# Mutating a minibinder against a PilZ domain-containing protein

The target was a PilZ domain-containing protein from Acidobacteriota, possibly a single domain of a longer chain. Its binding site centred on a largely hydrophobic surface of beta strands, bordered by acidic loop residues.

Target sequence: MGHEVAERRVNPRVSAVFDLQGIPDEGGVVARMQGADLSLGGLRCTSTADFPEMTQLAVRLLLPLAGEKQTEPVDVKAVVVRRHEIPSATSDDLRYELALFFTGLEGDAKDRISRFLES

Starting binder, 90 residues: NQRLERAFELFLNLLARAGDGNLVSFLEEFRRRVERILRKGRGSREELREALAEAYRRFEREARFRDPEDQREAERAFINVVVETFRAAQ

Folding the sequences together gives this model.
């Protein structure tokens, strides 16, 4: 039995402001970051630290979810796919823009990001 | 490494749907470049990162998929190539 494939769900990208931190897998500087958009595939953010393209990061997201009084962190691995320095930064320490793709989103982390995207 | 080989095969098969033979040929050469770097052994992580970054920029700029879901699948497959490349480099 074949179901006619309804429209495949494209990973919706939601413009949103949220806090996150990034730490290289090899260790080093913990970067404070502010998210600018999010999808199931990744996110775009501004960051206090720069990282070369293809750097692998452990990322901790702080997503406000409806029905939760306290924000519980979402931990996920990612890779930097684009970076640039913001030439006219409006924030004194968020001077780098990064695009991150998730490298293994599953389980509770996926569920929590999905809930945020639907909210 | 069989995991890396499978990751490359999946990525290149999805890329073939874009119909650009020059891009496919470049990325087959990229596969060979990664294999060469891996044979060098320790100390090659920066070189792998640079090769992966160049490949992604070329893919992002030049791949043309009719179906956005095919593009998402190819992007996911490339990211898996990145993961398996660094796993093989350990």
């Amino acid at each position: 039995m074949g179901h006619e494939v309804a429209e495949r769900r494209v990973n919706p990208r939601v413009s949103a402001v949220f806090d996150l931190q990034g730490i290289p897998d090899e260790g080093g500087v913990v970067a404070r970051m502010q998210g600018a958009d999010l999808s199931l595939g990744g996110l775009r953010c501004t960051s206090t630290a720069d990282f070369p393209e293809m750097t692998q990061l452990a990322v901790r997201l702080l997503l406000p979810l409806a029905g939760e009084k306290q924000t519980e962190p979402v931990d996920v691995k990612a890779v930097v796919v684009r970076r640039h320095e913001i030439p006219s930064a409006t924030s004194d320490d968020l001077r780098y823009e990064l695009a991150l793709f998730f490298t293994g989103l599953e389980g509770d982390a996926k569920d929590r990001i999905s809930r945020f995207l639907e909210s | 490494n069989q995991r890396l080989e499978r990751a490359f095969e999946l990525f290149l098969n999805l890329l073939a749907r874009a119909g650009d033979g020059n891009l496919v040929s470049f990325l087959e050469e990229f596969r060979r470049r990664v294999e060469r770097i891996l044979r060098k052994g320790r100390g090659s992580r920066e070189e792998l990162r640079e090769a992966l970054a160049e490949a992604y920029r070329r893919f992002e700029r030049e791949a043309r998929f009719r179906d956005p879901e095919d593009q998402r699948e190819a992007e996911r497959a490339f990211i898996n190539v990145v993961v398996e490349t660094f796993r093989a480099a350990q």

The binder made contact through helices 3 and 4. Its Leu52, Tyr56, Ile79 and Val82 covered the patch formed by target Met54, Val79, Val81 and Phe101. Binder Arg45, Arg57 and Glu60 formed salt bridges with target Glu26, Glu53 and Arg82, respectively.

All structures and effects described here came from computation, not from experiment. Each design was built on the best one so far, the incumbent, and compared with it.

## Design 1: L52V/E69D

L52V/E69D weakened predicted binding. Binder Val52, in helix 3, still met target Met54, while Asp69, in helix 4, only grazed target Val10. Shorter side chains may have filled the interface less well, but neither mutation was tested alone.

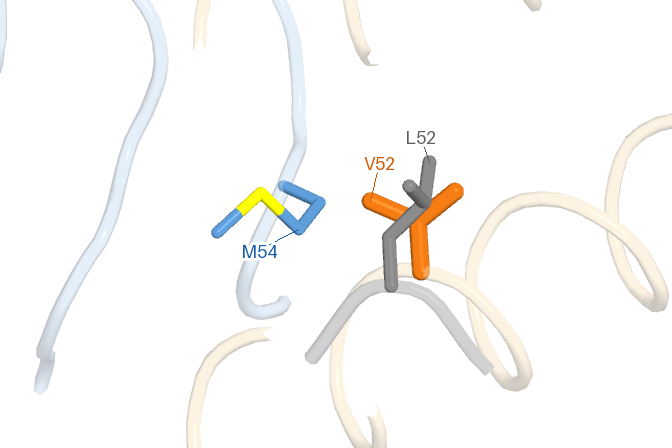
L52V beside target Met54, with the old side chain in gray, the new one in orange and target residues in blue. Dashes in these pictures mark polar contacts in a single prediction; the text follows the consensus of the predictions, so the two can differ.

## Design 2: R49Q/A53K

With R49Q/A53K, predicted binding was far weaker. Binder Arg49, in helix 3, had lain across target Pro52, Glu53 and Met54; glutamine kept only Met54 and added a hydrogen bond to target Thr55. Binder Lys53 touched target Glu53 and Met54. The binder shifted and lost its salt bridges to target Glu26 and Arg82, which probably outweighed the new contacts.

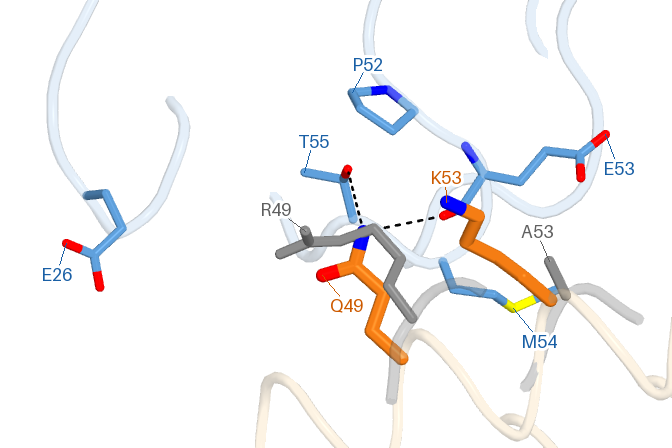
R49Q/A53K with target Glu26, Pro52, Glu53, Met54 and Thr55.

## Design 3: A53M

A53M left predicted binding essentially unchanged and was not kept. Methionine rested against target Glu53 as alanine had, so this helix 3 position apparently had room for a flexible, neutral side chain without benefiting from it.

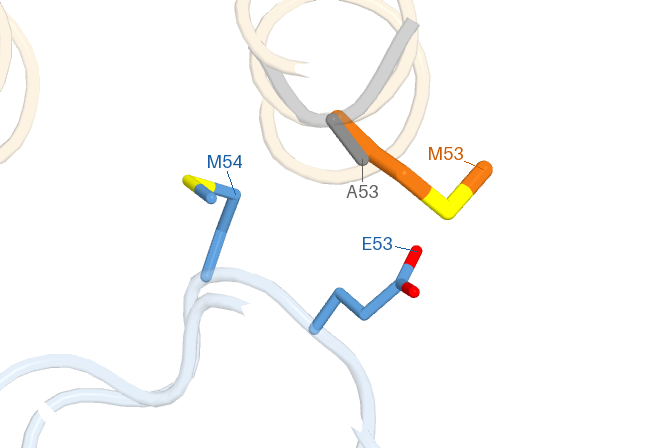
A53M near target Glu53 and Met54.

## Design 4: D70F/E75D

Predicted binding became weaker with D70F/E75D. In binder helix 4, position 70 made no lasting contact before or after, while Asp75 pressed against target Phe101, which glutamate had only brushed. A carboxylate against an aromatic ring, or an exposed phenylalanine, could each have been costly.

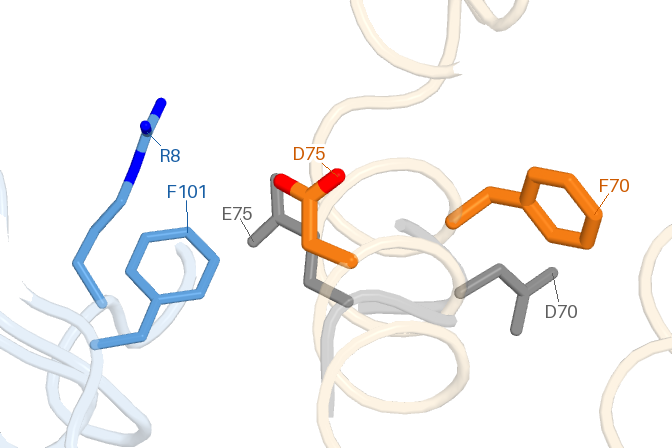
D70F/E75D with target Arg8 and Phe101.

## Design 5: R45F

R45F gave weaker predicted binding. Binder Arg45, in helix 3, had paired with target Glu26, whereas phenylalanine scarcely reached that residue or target Gln56. The binder also moved, suggesting that the charge pair had helped to position it.

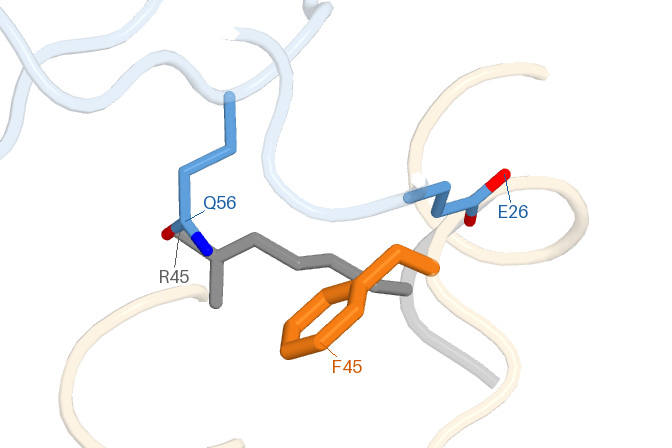
R45F near target Glu26 and Gln56, with the old binder laid onto the new pose.

## Design 6: A53F/R72K

A53F/R72K also weakened predicted binding. Binder Phe53 stayed against target Glu53, but the salt bridge from binder Arg57 to that glutamate disappeared, perhaps crowded out by the ring. In helix 4, lysine lost most of the contact that Arg72 had made with target Val10. Either loss could have mattered.

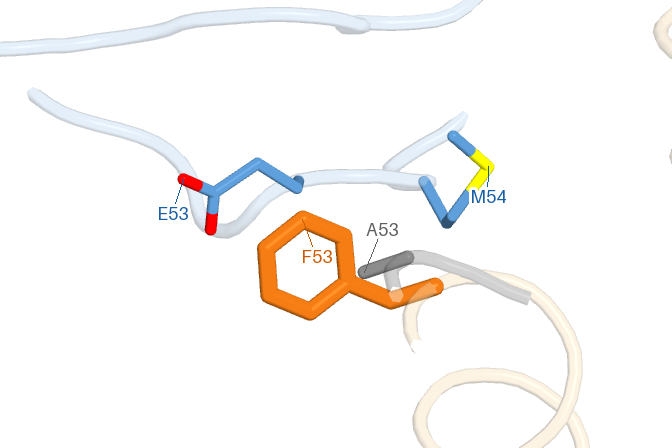
A53F beside target Glu53 and Met54.

## Design 7: R49V

R49V alone made predicted binding far weaker. The binder could no longer be placed reliably, so the new contacts were unknown. A short, branched valine presumably could not span target Pro52 to Met54 as arginine had, and it is also less suited to a helix.

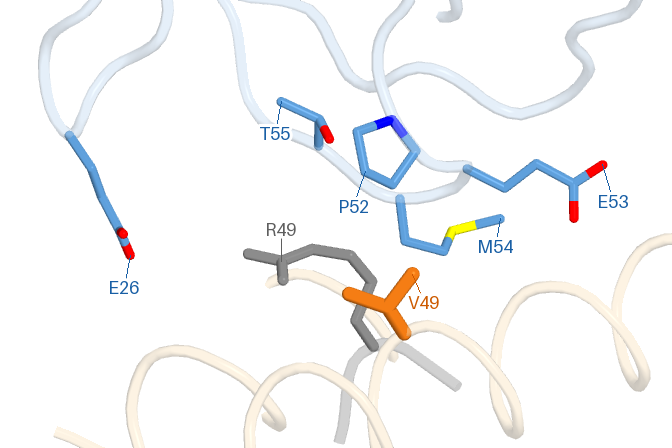
R49V with target Glu26, Pro52, Glu53, Met54 and Thr55.

## Design 8: A53Y/D70Y

For A53Y/D70Y, predicted binding was much weaker, and no dependable bound arrangement emerged. Binder Ala53 had sat against target Glu53 while Asp70 had no regular partner, making bulk at position 53 the likelier, though unproven, cause.

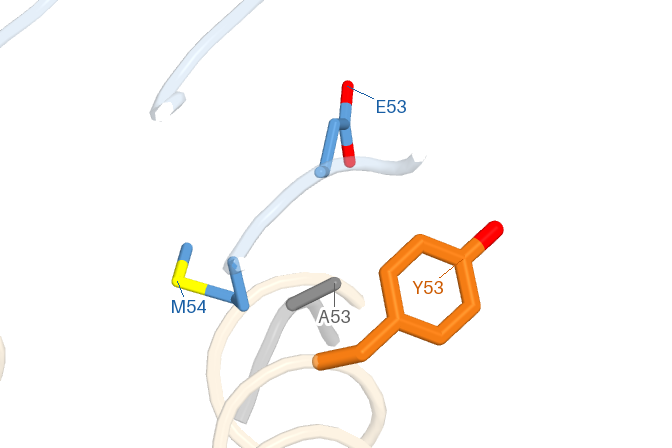
A53Y near target Glu53 and Met54.

## Design 9: N22E/N80Q

N22E/N80Q made no appreciable difference to predicted binding, and the incumbent stayed. Consistent with this, neither binder position 22 in helix 2 nor position 80 in helix 4 held a contact with the target, before or after mutation.

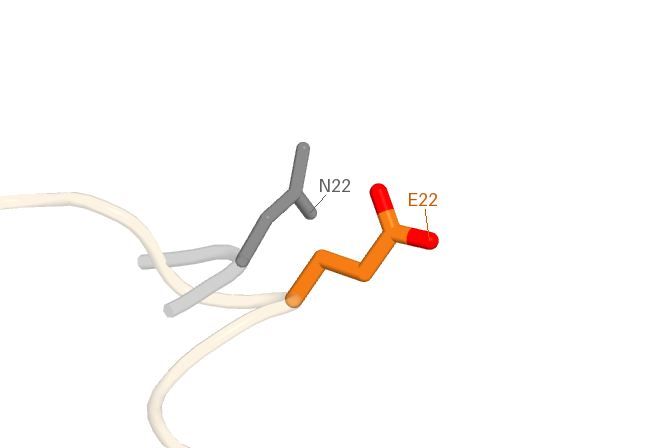
N22E, with no target residue close enough to be drawn.

## Design 10: A53Y/F86Y

A53Y/F86Y greatly weakened predicted binding and left the binder's placement uncertain. Binder Phe86, in helix 4, had leaned on target Gln56, and an added hydroxyl may have disturbed that contact. However, both designs containing Tyr53 fared alike, pointing to a rigid ring fitting poorly beside target Glu53.

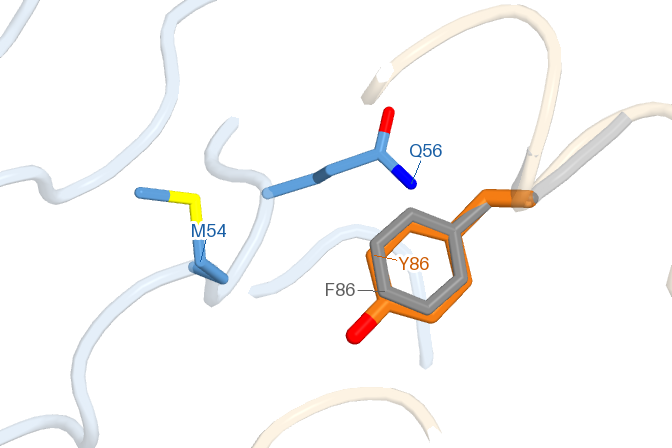
F86Y near target Met54 and Gln56, with the variant laid onto the earlier design's pose.

## Design 11: A53E

Predicted binding was far weaker after A53E. The binder's new glutamate lay against the target's own Glu53, and the binder shifted. Because the similarly sized methionine had been tolerated, repulsion between negative charges was a better explanation than size.

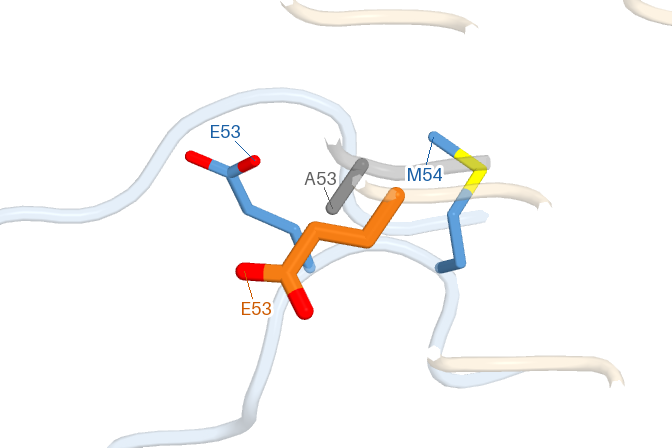
A53E beside target Glu53 and Met54.

## Design 12: R76K

R76K strengthened predicted binding, and this design became the incumbent. Binder Arg76, in helix 4, had only skimmed target Asn11, and lysine made no persistent contact. The contacts did not explain the gain.

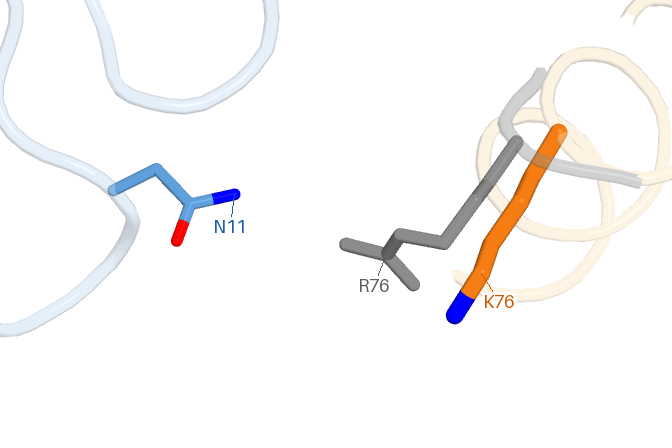
R76K near target Asn11.

## Design 13: R45E

Adding R45E made predicted binding much weaker. The salt bridge to target Glu26 vanished, the binder moved, and its Phe86 left target Gln56. Charge reversal probably replaced attraction with repulsion, a harsher change than the earlier neutral phenylalanine.

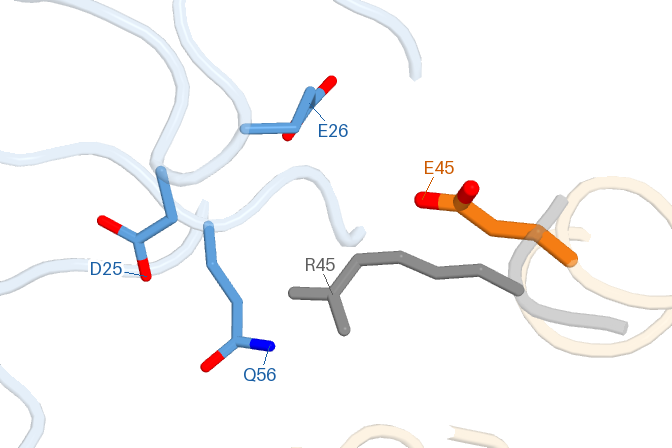
R45E with target Asp25, Glu26 and Gln56.

## Design 14: E75V/F86M

E75V/F86M produced stronger predicted binding, and both mutations joined R76K in the incumbent. Binder Glu75 had lacked a stable partner, whereas valine settled against target Phe101, a plausible hydrophobic match. Binder Met86 touched target Gln56 more lightly than phenylalanine had, and binder Arg49 traded contacts with target Pro52 and the Glu53 backbone for a salt bridge to Glu26. The two mutations' contributions could not be separated.

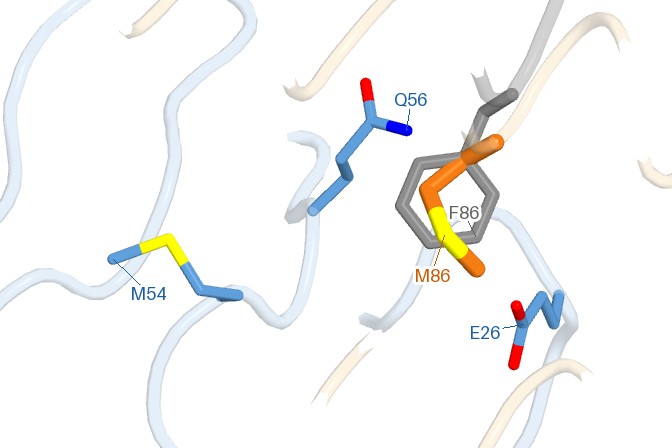
F86M with target Glu26, Met54 and Gln56.

## Design 15: R45G/V75Q

With R45G/V75Q, predicted binding weakened sharply. Glycine removed the salt bridge to target Glu26 and may have loosened helix 3. Binder Gln75 still reached target Phe101, but brought a polar amide to a nonpolar ring. Both changes could have contributed.

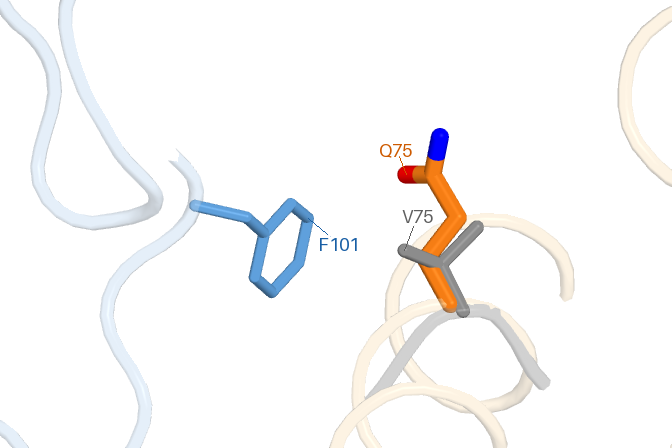
V75Q beside target Phe101.

## Design 16: R45Y/R57H

R45Y/R57H led to far weaker predicted binding. Binder Tyr45 made only glancing contact with target Glu26, and binder His57 met target Glu53 with a hydrogen bond in place of a salt bridge. Largely neutral side chains seemed poor substitutes for the helix 3 arginines facing these acids.

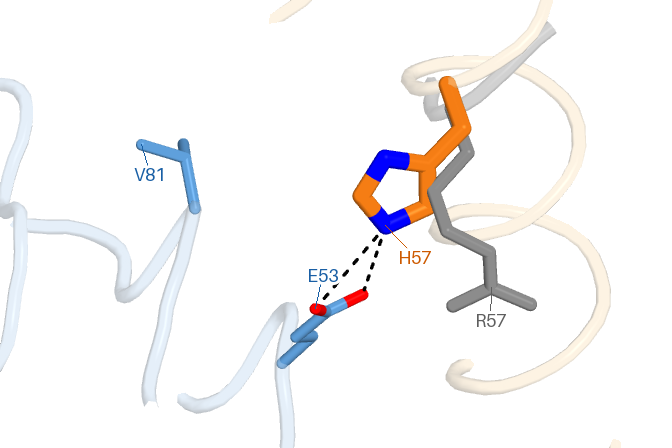
R57H near target Glu53 and Val81.

## Design 17: E60D/E69R

Predicted binding held about level with E60D/E69R, so the pair was not adopted. In helix 3, binder Asp60 kept glutamate's contact with target His3 and hydrogen-bonded to its backbone, but gave up the salt bridge to target Arg82, possibly an even trade. Binder position 69 only brushed target Val10 with either charge.

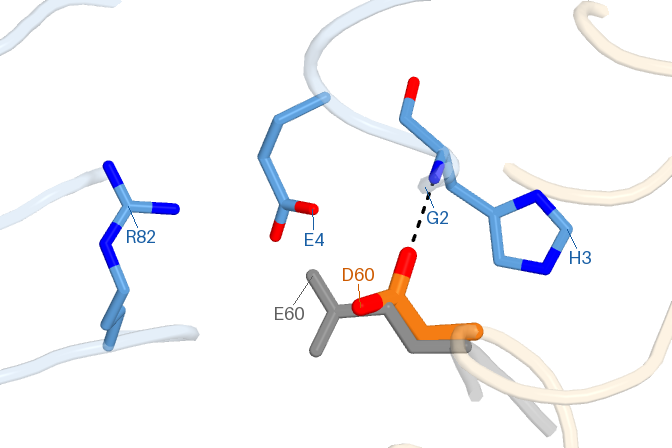
E60D with target Gly2, His3, Glu4 and Arg82.

## Design 18: E60D/R72Y

E60D/R72Y made predicted binding stronger, and both mutations were kept. Binder Tyr72 retained arginine's contact with target Val10, extended to target Glu7 and hydrogen-bonded to target Asn11, as suits a broad ring with a polar tip. Binder Asp60 again exchanged target Arg82 for hydrogen bonding with target His3, which binder Tyr56 now also touched. The neutral result of E60D/E69R suggested an important role for tyrosine, although R72Y was never tested alone.

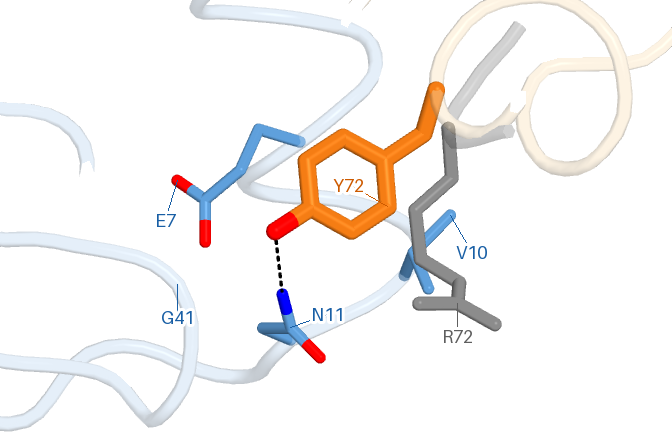
R72Y with target Glu7, Val10, Asn11 and Gly41.

## The resulting binder: E60D/R72Y/E75V/R76K/F86M

Design 18 was the best overall, with a confidently modelled interface and far stronger predicted binding than the starting binder.

Final sequence: NQRLERAFELFLNLLARAGDGNLVSFLEEFRRRVERILRKGRGSREELREALAEAYRRFDREARFRDPEDQYEAVKAFINVVVETMRAAQ

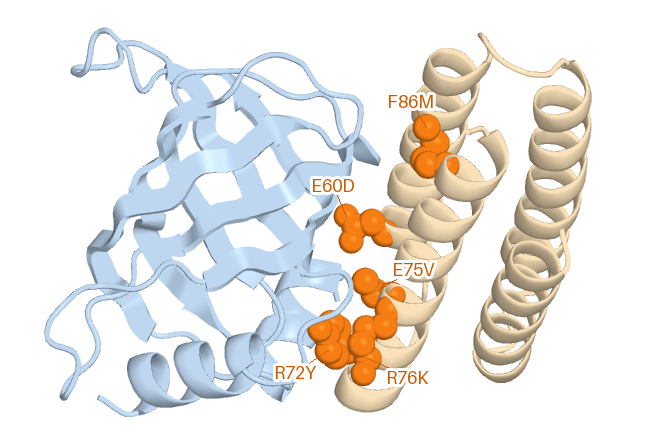
The whole final complex, with the target in pale blue, the binder in pale orange and side chains that differ from the start as orange spheres.

## What the target wanted from a binder

On binder helix 3, the predictions favored long, positive side chains facing the acidic loops: Arg45 at target Glu26, Arg49 along target Pro52 to Met54 and, on less direct evidence, Arg57 at target Glu53. Binder Leu52, Tyr56, Ile79 and Val82 supplied hydrophobic cover for the strands, although only Leu52 was varied.

On helix 4, the predictions favored Lys76, for unclear reasons. They also favored two pairs of mutations: a small hydrophobic Val75 against target Phe101 together with Met86, and an aromatic, hydrogen-bonding Tyr72 together with helix 3's short Asp60, both engaging the target's N-terminal helix.

The changes to avoid, by these predictions, were replacing binder Arg45 or Arg49, placing negative charge opposite target Glu26 or Glu53, and probably putting an aromatic ring at binder position 53, where alanine sufficed.